Scientist: This site on the globin from Croceicoccus naphthovorans mixes oily side chains with arginines and loop backbone. How can a small binder cover the nonpolar parts while satisfying the polar ones?

The target sequence is MTTVREPTTPYEALGGADTFRRIVDRFYDLMDSEPRFAELRAMHAADLAPMREALASFLGGWAGGPRDWFEANPGRCMFSVHGEFPIDATTAGQWADAMKQAISEADMPSADLAAQLSQRLTAMARAMGAN

The starting 94-residue minibinder is SIIELIEEIIDELYENKDKTKEIVEKYKKEGLEFPVNVVLLVLATSGAGGFNFYALISDEEEFVKIGKEVKKNISKEDLKKISERMSKAYYENQ

The predicted pose of the binder on its target:
Amino acid sequence: MTTVREPTTPYEALGGADTFRRIVDRFYDLMDSEPRFAELRAMHAADLAPMREALASFLGGWAGGPRDWFEANPGRCMFSVHGEFPIDATTAGQWADAMKQAISEADMPSADLAAQLSQRLTAMARAMGAN
Amino acid sequence: SIIELIEEIIDELYENKDKTKEIVEKYKKEGLEFPVNVVLLVLATSGAGGFNFYALISDEEEFVKIGKEVKKNISKEDLKKISERMSKAYYENQ
Repeated sequence: MTTVREPTTPYEALGGADTFRRIVDRFYDLMDSEPRFAELRAMHAADLAPMREALASFLGGWAGGPRDWFEANPGRCMFSVHGEFPIDATTAGQWADAMKQAISEADMPSADLAAQLSQRLTAMARAMGAN
Repeated sequence: SIIELIEEIIDELYENKDKTKEIVEKYKKEGLEFPVNVVLLVLATSGAGGFNFYALISDEEEFVKIGKEVKKNISKEDLKKISERMSKAYYENQ
């Protein structure tokens, strides 16, 4: 009996919901506490709890997991939602740096997949902040 | 219209998921690189397999360049329409 019918999603291979929650919580903790992320922090409301939930849900669906965020936000992709935030090269760089550090600290099952995740999210941030 | 062409490319990709690279190259050879790049950006940033579709873009610098071009030339409203079409195509081809 063959045990694999479909490829494992990146979501599952990265460690599923628990991994994305750890990454996102650490990401926002860094943003909230470290002066080097001050410009990015200033773009966010005082209470980060809604953003923690939204980003974790988005990244999970983007990686092939549950699509709750996309179902609640039909016709949205990373680019279509960022028109509301005046992201630029500085804040995009801060976003990428905080995310890279959060991923590096997440104790992920695969160093190769962690590097791929970090690189893709860095590219997405830079694309949104480019002018 | 360019939006209609983009939507046709999306439909073809989801109807032929095993031939994604070939279809992308076909449209590029036909001189339709920008419509294809819009599709690739939306794919790579979507809940319809975005992590995996990023691999169709050769590197980070190319992705950044595509992002700049799309922001300059495609309205936020049109990006929403394109993303909605991609979501529809995804569910129709499950």

Colleague: We can compare each mutant with the template, meaning the best design so far. All structures and binding effects here are computed, not observed.

Scientist: Take binder tyrosine 54 to phenylalanine, in helix 4. The tyrosine rests on target Arg120 and Ala123.

Colleague: That is predicted to be neutral, so the template stays. Phenylalanine keeps both contacts and adds target Trp62 and Met124, suggesting the hydroxyl is dispensable.

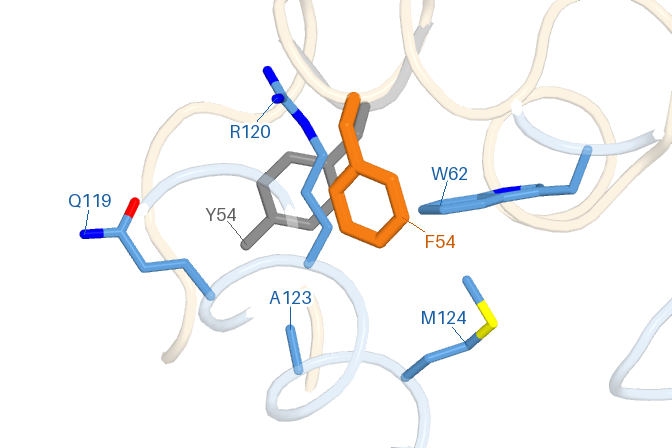
Tyrosine 54 to phenylalanine, with the old side chain gray, the new one orange, and target residues, including Trp62 and Arg120, blue. These views use one predicted model apiece and draw its polar contacts as dashes; the text follows the consensus of the predictions, so the two can differ.

Scientist: And glycine 67 to isoleucine? This helix 5 glycine grazes target Phe79 and Ala127.

Colleague: Computed binding goes down. Isoleucine packs against both, but binder Glu60 loses its salt bridge to target Arg126. The added bulk may displace the helix.

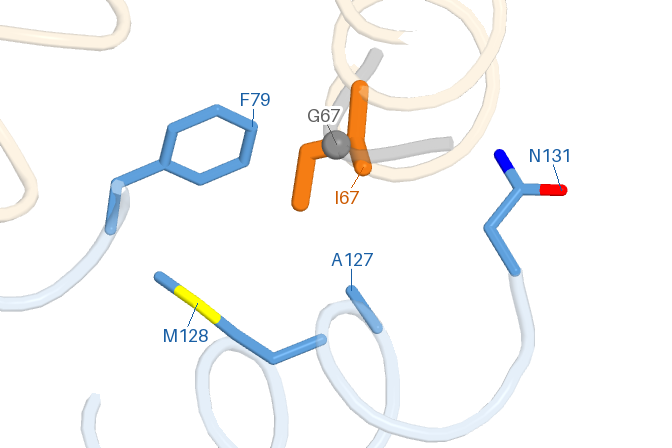
Glycine 67 to isoleucine, beside target Phe79 and Ala127.

Scientist: Lysine 80 to glutamate reverses a charge in helix 6, where the lysine skims target Pro74 and Gly75.

Colleague: Predicted binding is unchanged, although binder Lys76 gains a salt bridge to target Glu84. Position 80 remains peripheral, which probably lets it take either charge.

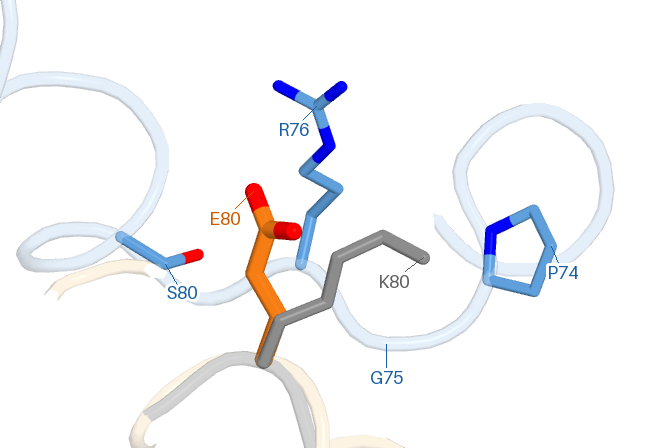
Lysine 80 to glutamate, near target Gly75, Arg76 and Ser80.

Scientist: What about leucine 41 to arginine with lysine 76 to arginine? The helix 3 leucine meets target Phe79, and the helix 6 lysine hydrogen-bonds to the backbone of target Gly83.

Colleague: The pair is predicted to be deleterious. Those contacts disappear and the binder shifts. Replacing a nonpolar partner of Phe79 with a charge is a plausible cause, but neither substitution is isolated.

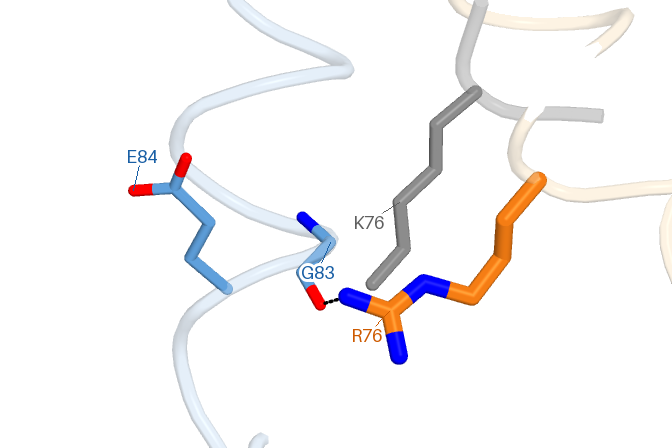
Lysine 76 to arginine, with target Gly83 and Glu84.

Scientist: Consider asparagine 52 to serine plus serine 83 to proline. The asparagine touches target Pro10, while the original serine hydrogen-bonds to target Gly75's backbone.

Colleague: Predicted binding is greatly reduced. Binder Ser52 only brushes Pro10, while Pro83 lies against target Gly75, Arg76 and Cys77 without that bond. Proline may also distort helix 6, though either substitution could contribute.

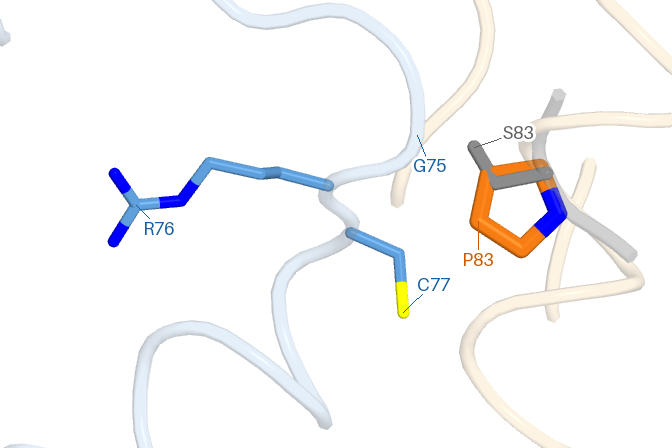
Serine 83 to proline, beside target Gly75, Arg76 and Cys77.

Scientist: Alanine 55 to leucine with valine 64 to tyrosine? The alanine hardly reaches target Arg120, and the valine leans on target Arg126.

Colleague: Computed binding holds steady. Leucine settles against Arg120 and tyrosine adds target Ala130, so extra contact alone seems insufficient.

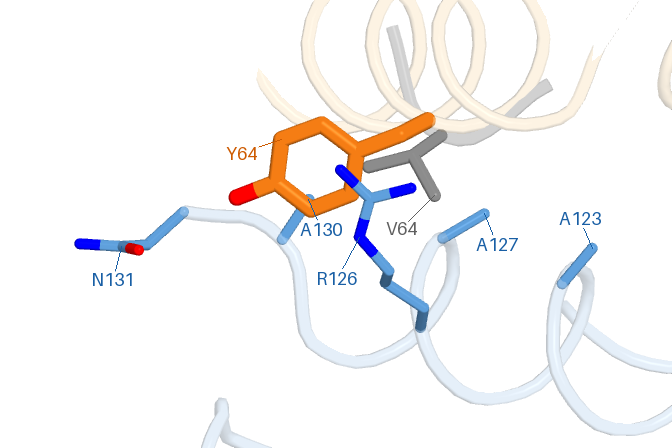
Valine 64 to tyrosine, near target Arg126 and Ala130.

Scientist: In helix 4, take phenylalanine 51 to tyrosine and asparagine 52 to glutamate. Both touch target Pro10, and the ring also meets Trp62, Gln116, Leu117 and Arg120.

Colleague: Together they are predicted to be neutral. Tyrosine reaches target Leu14 and hydrogen-bonds to Gln116, while glutamate stays on Pro10. The new bond may merely repay the cost of taking the hydroxyl out of water.

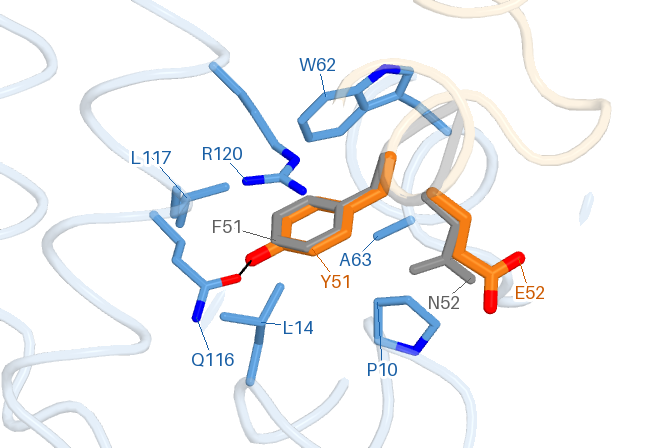
Phenylalanine 51 to tyrosine and asparagine 52 to glutamate, with target Pro10, Trp62 and Gln116.

Scientist: Alanine 44 to lysine with serine 83 to alanine? In helix 3, the Ala44 backbone bonds to target Trp62, and Ser83 has its bond to target Gly75.

Colleague: Computed binding goes down sharply, and no reliable arrangement of the complex emerges. Crowding by lysine or loss of the serine hydroxyl could matter, but there are no contacts to judge from.

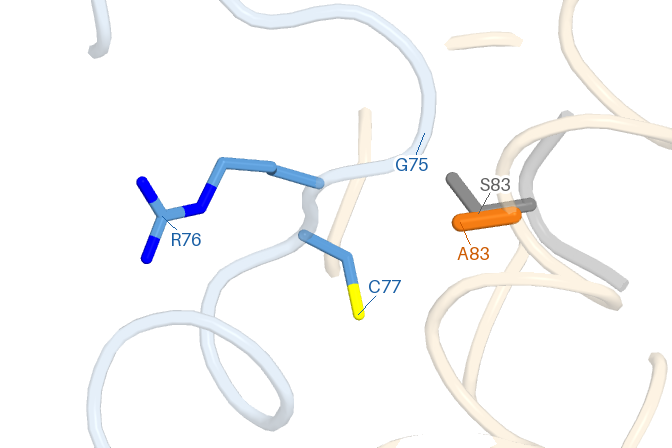
Serine 83 to alanine, with target Gly75, Arg76 and Cys77.

Scientist: What of binder glutamate 84 to glutamine, where helix 6 lies against target Gly75?

Colleague: Predicted binding is unchanged. Glutamine keeps the contact, which apparently needs no charge.

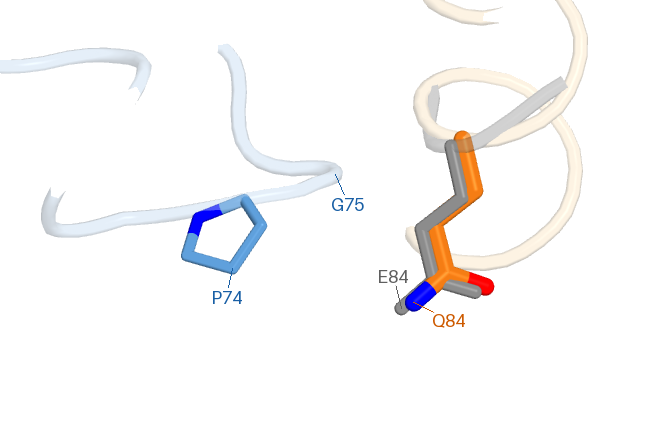
Glutamate 84 to glutamine, beside target Pro74 and Gly75.

Scientist: Glycine 67 to lysine returns to the spot grazing target Phe79 and Ala127.

Colleague: It is predicted to be deleterious. Lysine meets target Ala127 and Met128, but binder Tyr54 leaves target Ala123, as it does with isoleucine. Two chemically different replacements faring alike suggests a shortage of room.

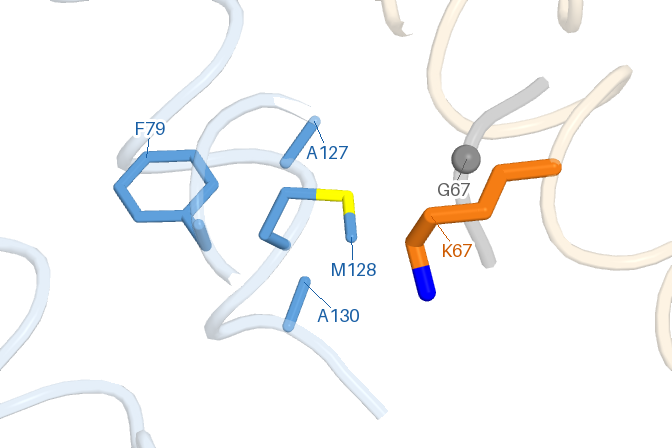
Glycine 67 to lysine, near target Phe79, Ala127 and Met128.

Scientist: And asparagine 52 to tyrosine, at the contact with target Pro10?

Colleague: Predicted binding is reduced. Tyrosine retains Pro10 and adds a hydrogen bond to target Thr8's backbone, so the contacts don't explain the loss.

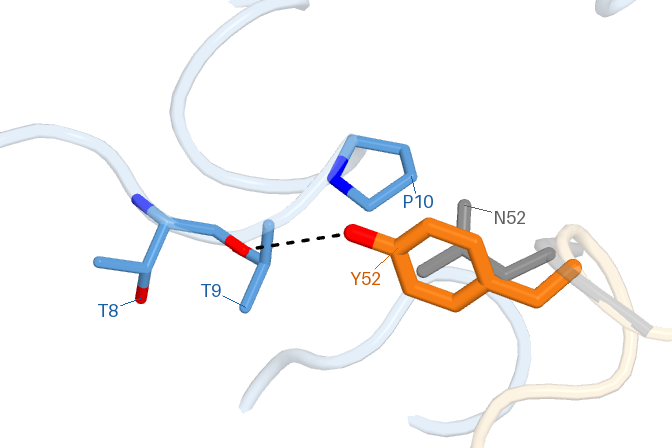
Asparagine 52 to tyrosine, with target Thr8, Thr9 and Pro10.

Scientist: Glutamate 60 to asparagine? This helix 5 glutamate touches target Ala123 and forms the salt bridge with Arg126.

Colleague: The substitution is predicted to be neutral. Asparagine gives up the bridge but contacts target Gln119 and Ala123. The ion pair may be worth little, as is common where water competes.

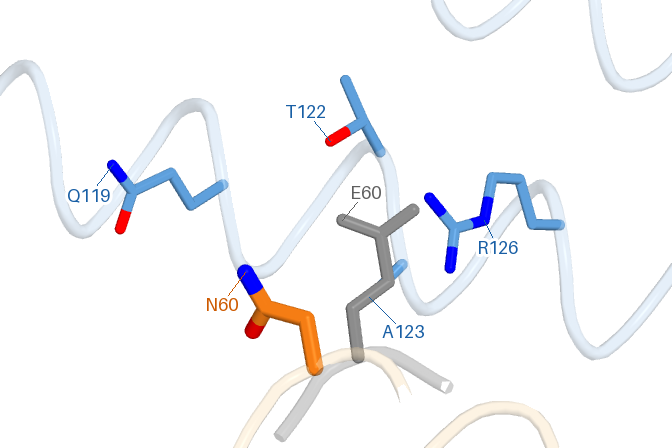
Glutamate 60 to asparagine, near target Gln119, Ala123 and Arg126.

Scientist: How about alanine 44 to glutamine with tyrosine 91 to phenylalanine? The alanine's backbone bonds to target Trp62, and the helix 6 tyrosine to target Glu71.

Colleague: Computed binding goes down. Glutamine preserves the backbone bond, but the Glu71 bond is lost, and binder Tyr54 leaves target Arg120 and Ala123. Either the added bulk or the missing hydroxyl could be responsible.

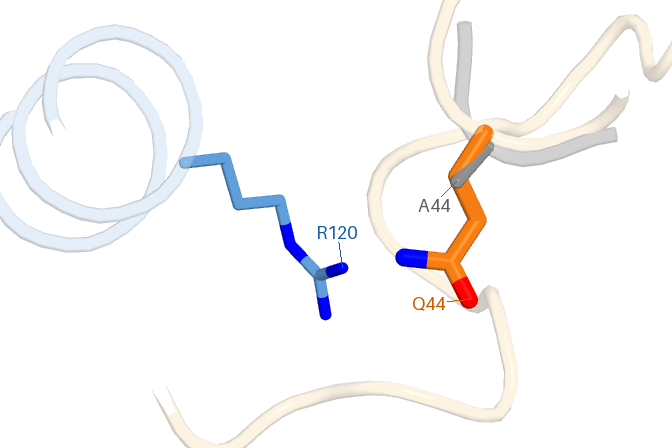
Alanine 44 to glutamine, with target Arg120.

Scientist: Lysine 71 to methionine? From helix 5, the lysine lies on target Phe79 and bonds to the backbones of Met128 and Ala130.

Colleague: Predicted binding is unchanged, and the starting design remains the template. Methionine keeps Phe79 without those bonds, so the nonpolar stretch of lysine may be what counts.

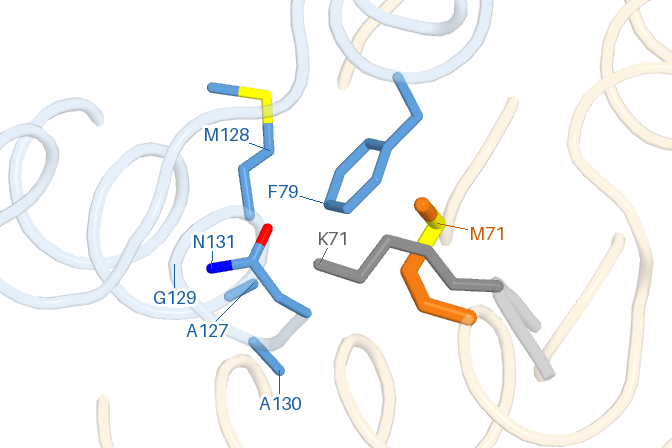
Lysine 71 to methionine, beside target Phe79, Met128 and Ala130.

Scientist: Glycine 47 to serine changes the loop after helix 3, where the glycine's backbone bonds to target Arg67.

Colleague: Predicted binding is improved, and this mutant becomes the template. The serine only brushes target Trp62 and Phe70, but binder Ala48 now rests on Arg67 and Phe70, and binder Ser46 replaces Thr45 in bonding to target Met78's backbone. The benefit probably comes from reseating the loop.

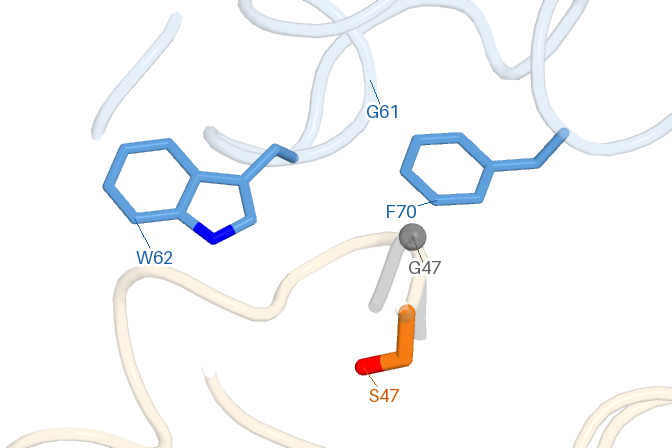
Glycine 47 to serine, near target Gly61, Trp62 and Phe70.

Scientist: Now phenylalanine 51 to tryptophan, where the ring sits among target Pro10, Trp62, Gln116, Leu117 and Arg120?

Colleague: Computed binding goes up, so Trp51 joins Ser47 in the template. It keeps those contacts and adds target Leu14 and Ala63. The larger ring system seems to fill this mostly nonpolar pocket more completely.

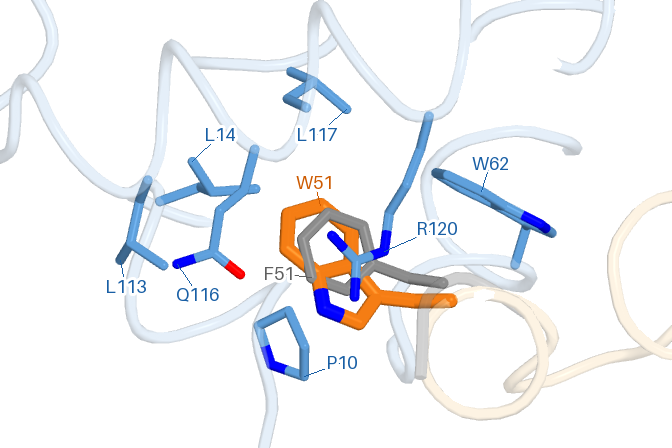
Phenylalanine 51 to tryptophan, among target Pro10, Leu14, Trp62 and Leu117.

Scientist: Lysine 76 to asparagine? In this template, the lysine just skims target Ser80 and Gly83.

Colleague: That is predicted to be neutral and isn't kept. Asparagine sits against Ser80, while binder Thr45 loses contact with target Met78, perhaps an even trade.

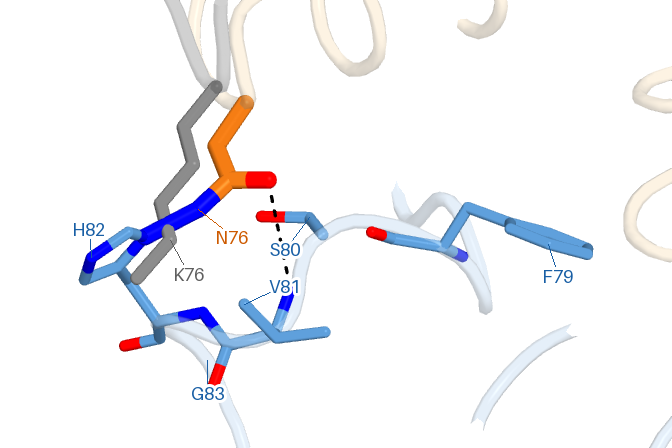
Lysine 76 to asparagine, near target Ser80 and Gly83.

Scientist: And phenylalanine 63 to valine? This helix 5 ring covers target Ala123 and Ala127.

Colleague: Predicted binding is reduced. Valine reaches only Ala123, and binder Tyr54 slips off that residue. The target's short alanines probably need a large partner to span them.

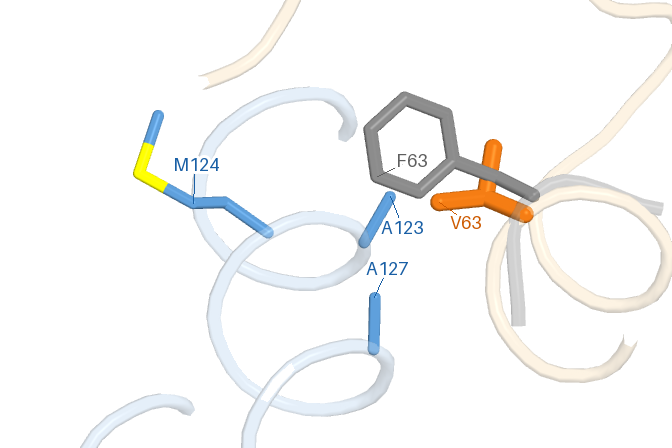
Phenylalanine 63 to valine, with target Ala123, Met124 and Ala127.

Scientist: Take alanine 48 to proline with glycine 49 to phenylalanine, both in the loop. The alanine touches target Arg67 and Phe70, and the glycine makes backbone bonds with target Gly61 and Trp62.

Colleague: The pair is predicted to be beneficial, and both are kept. Proline holds the alanine's contacts. Phenylalanine retains the Gly61 bond, loses the Trp62 bond, and covers target Pro10, Ala63 and Gly64. A stiffer loop and more buried surface could each help, but their shares can't be separated.

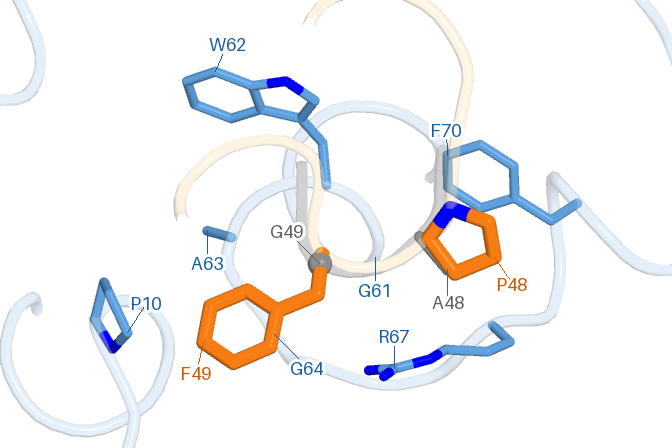
Alanine 48 to proline and glycine 49 to phenylalanine, with target Pro10, Ala63, Arg67 and Phe70.

Scientist: Which design comes out best overall?

Colleague: The one carrying Ser47, Pro48, Phe49 and Trp51. Its predicted binding is greatly improved over the start, and its interface is modelled with confidence.

Its sequence is SIIELIEEIIDELYENKDKTKEIVEKYKKEGLEFPVNVVLLVLATSSPFGWNFYALISDEEEFVKIGKEVKKNISKEDLKKISERMSKAYYENQ

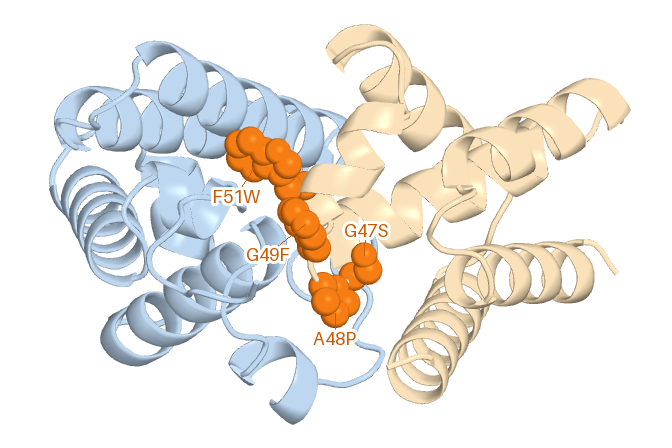
The whole final complex, with the target pale blue, the binder pale orange, and side chains that differ from the start as orange spheres.

Scientist: So what does this target want from a binder?

Colleague: The predictions favor a large aromatic at binder position 51, in the pocket around target Trp62 and Leu117. In the preceding loop, they favor serine at 47 and the pairing of proline at 48 with phenylalanine at 49, which together cover target Phe70, Arg67 and Pro10. They also favor keeping a broad hydrophobic side chain at 63 and glycine at 67.

Less certainly, because the evidence comes from paired substitutions, they favor leucine at 41 against target Phe79, a small residue at 44, and hydroxyls at 83 and 91 for bonding to target Gly75 and Glu71. The charges at binder positions 60, 71, 76, 80 and 84 each look replaceable. The things to avoid are bulk at 67, tyrosine at 52, shrinking the side chain at 63 and, probably, positive charges at 41 or 44 and proline at 83.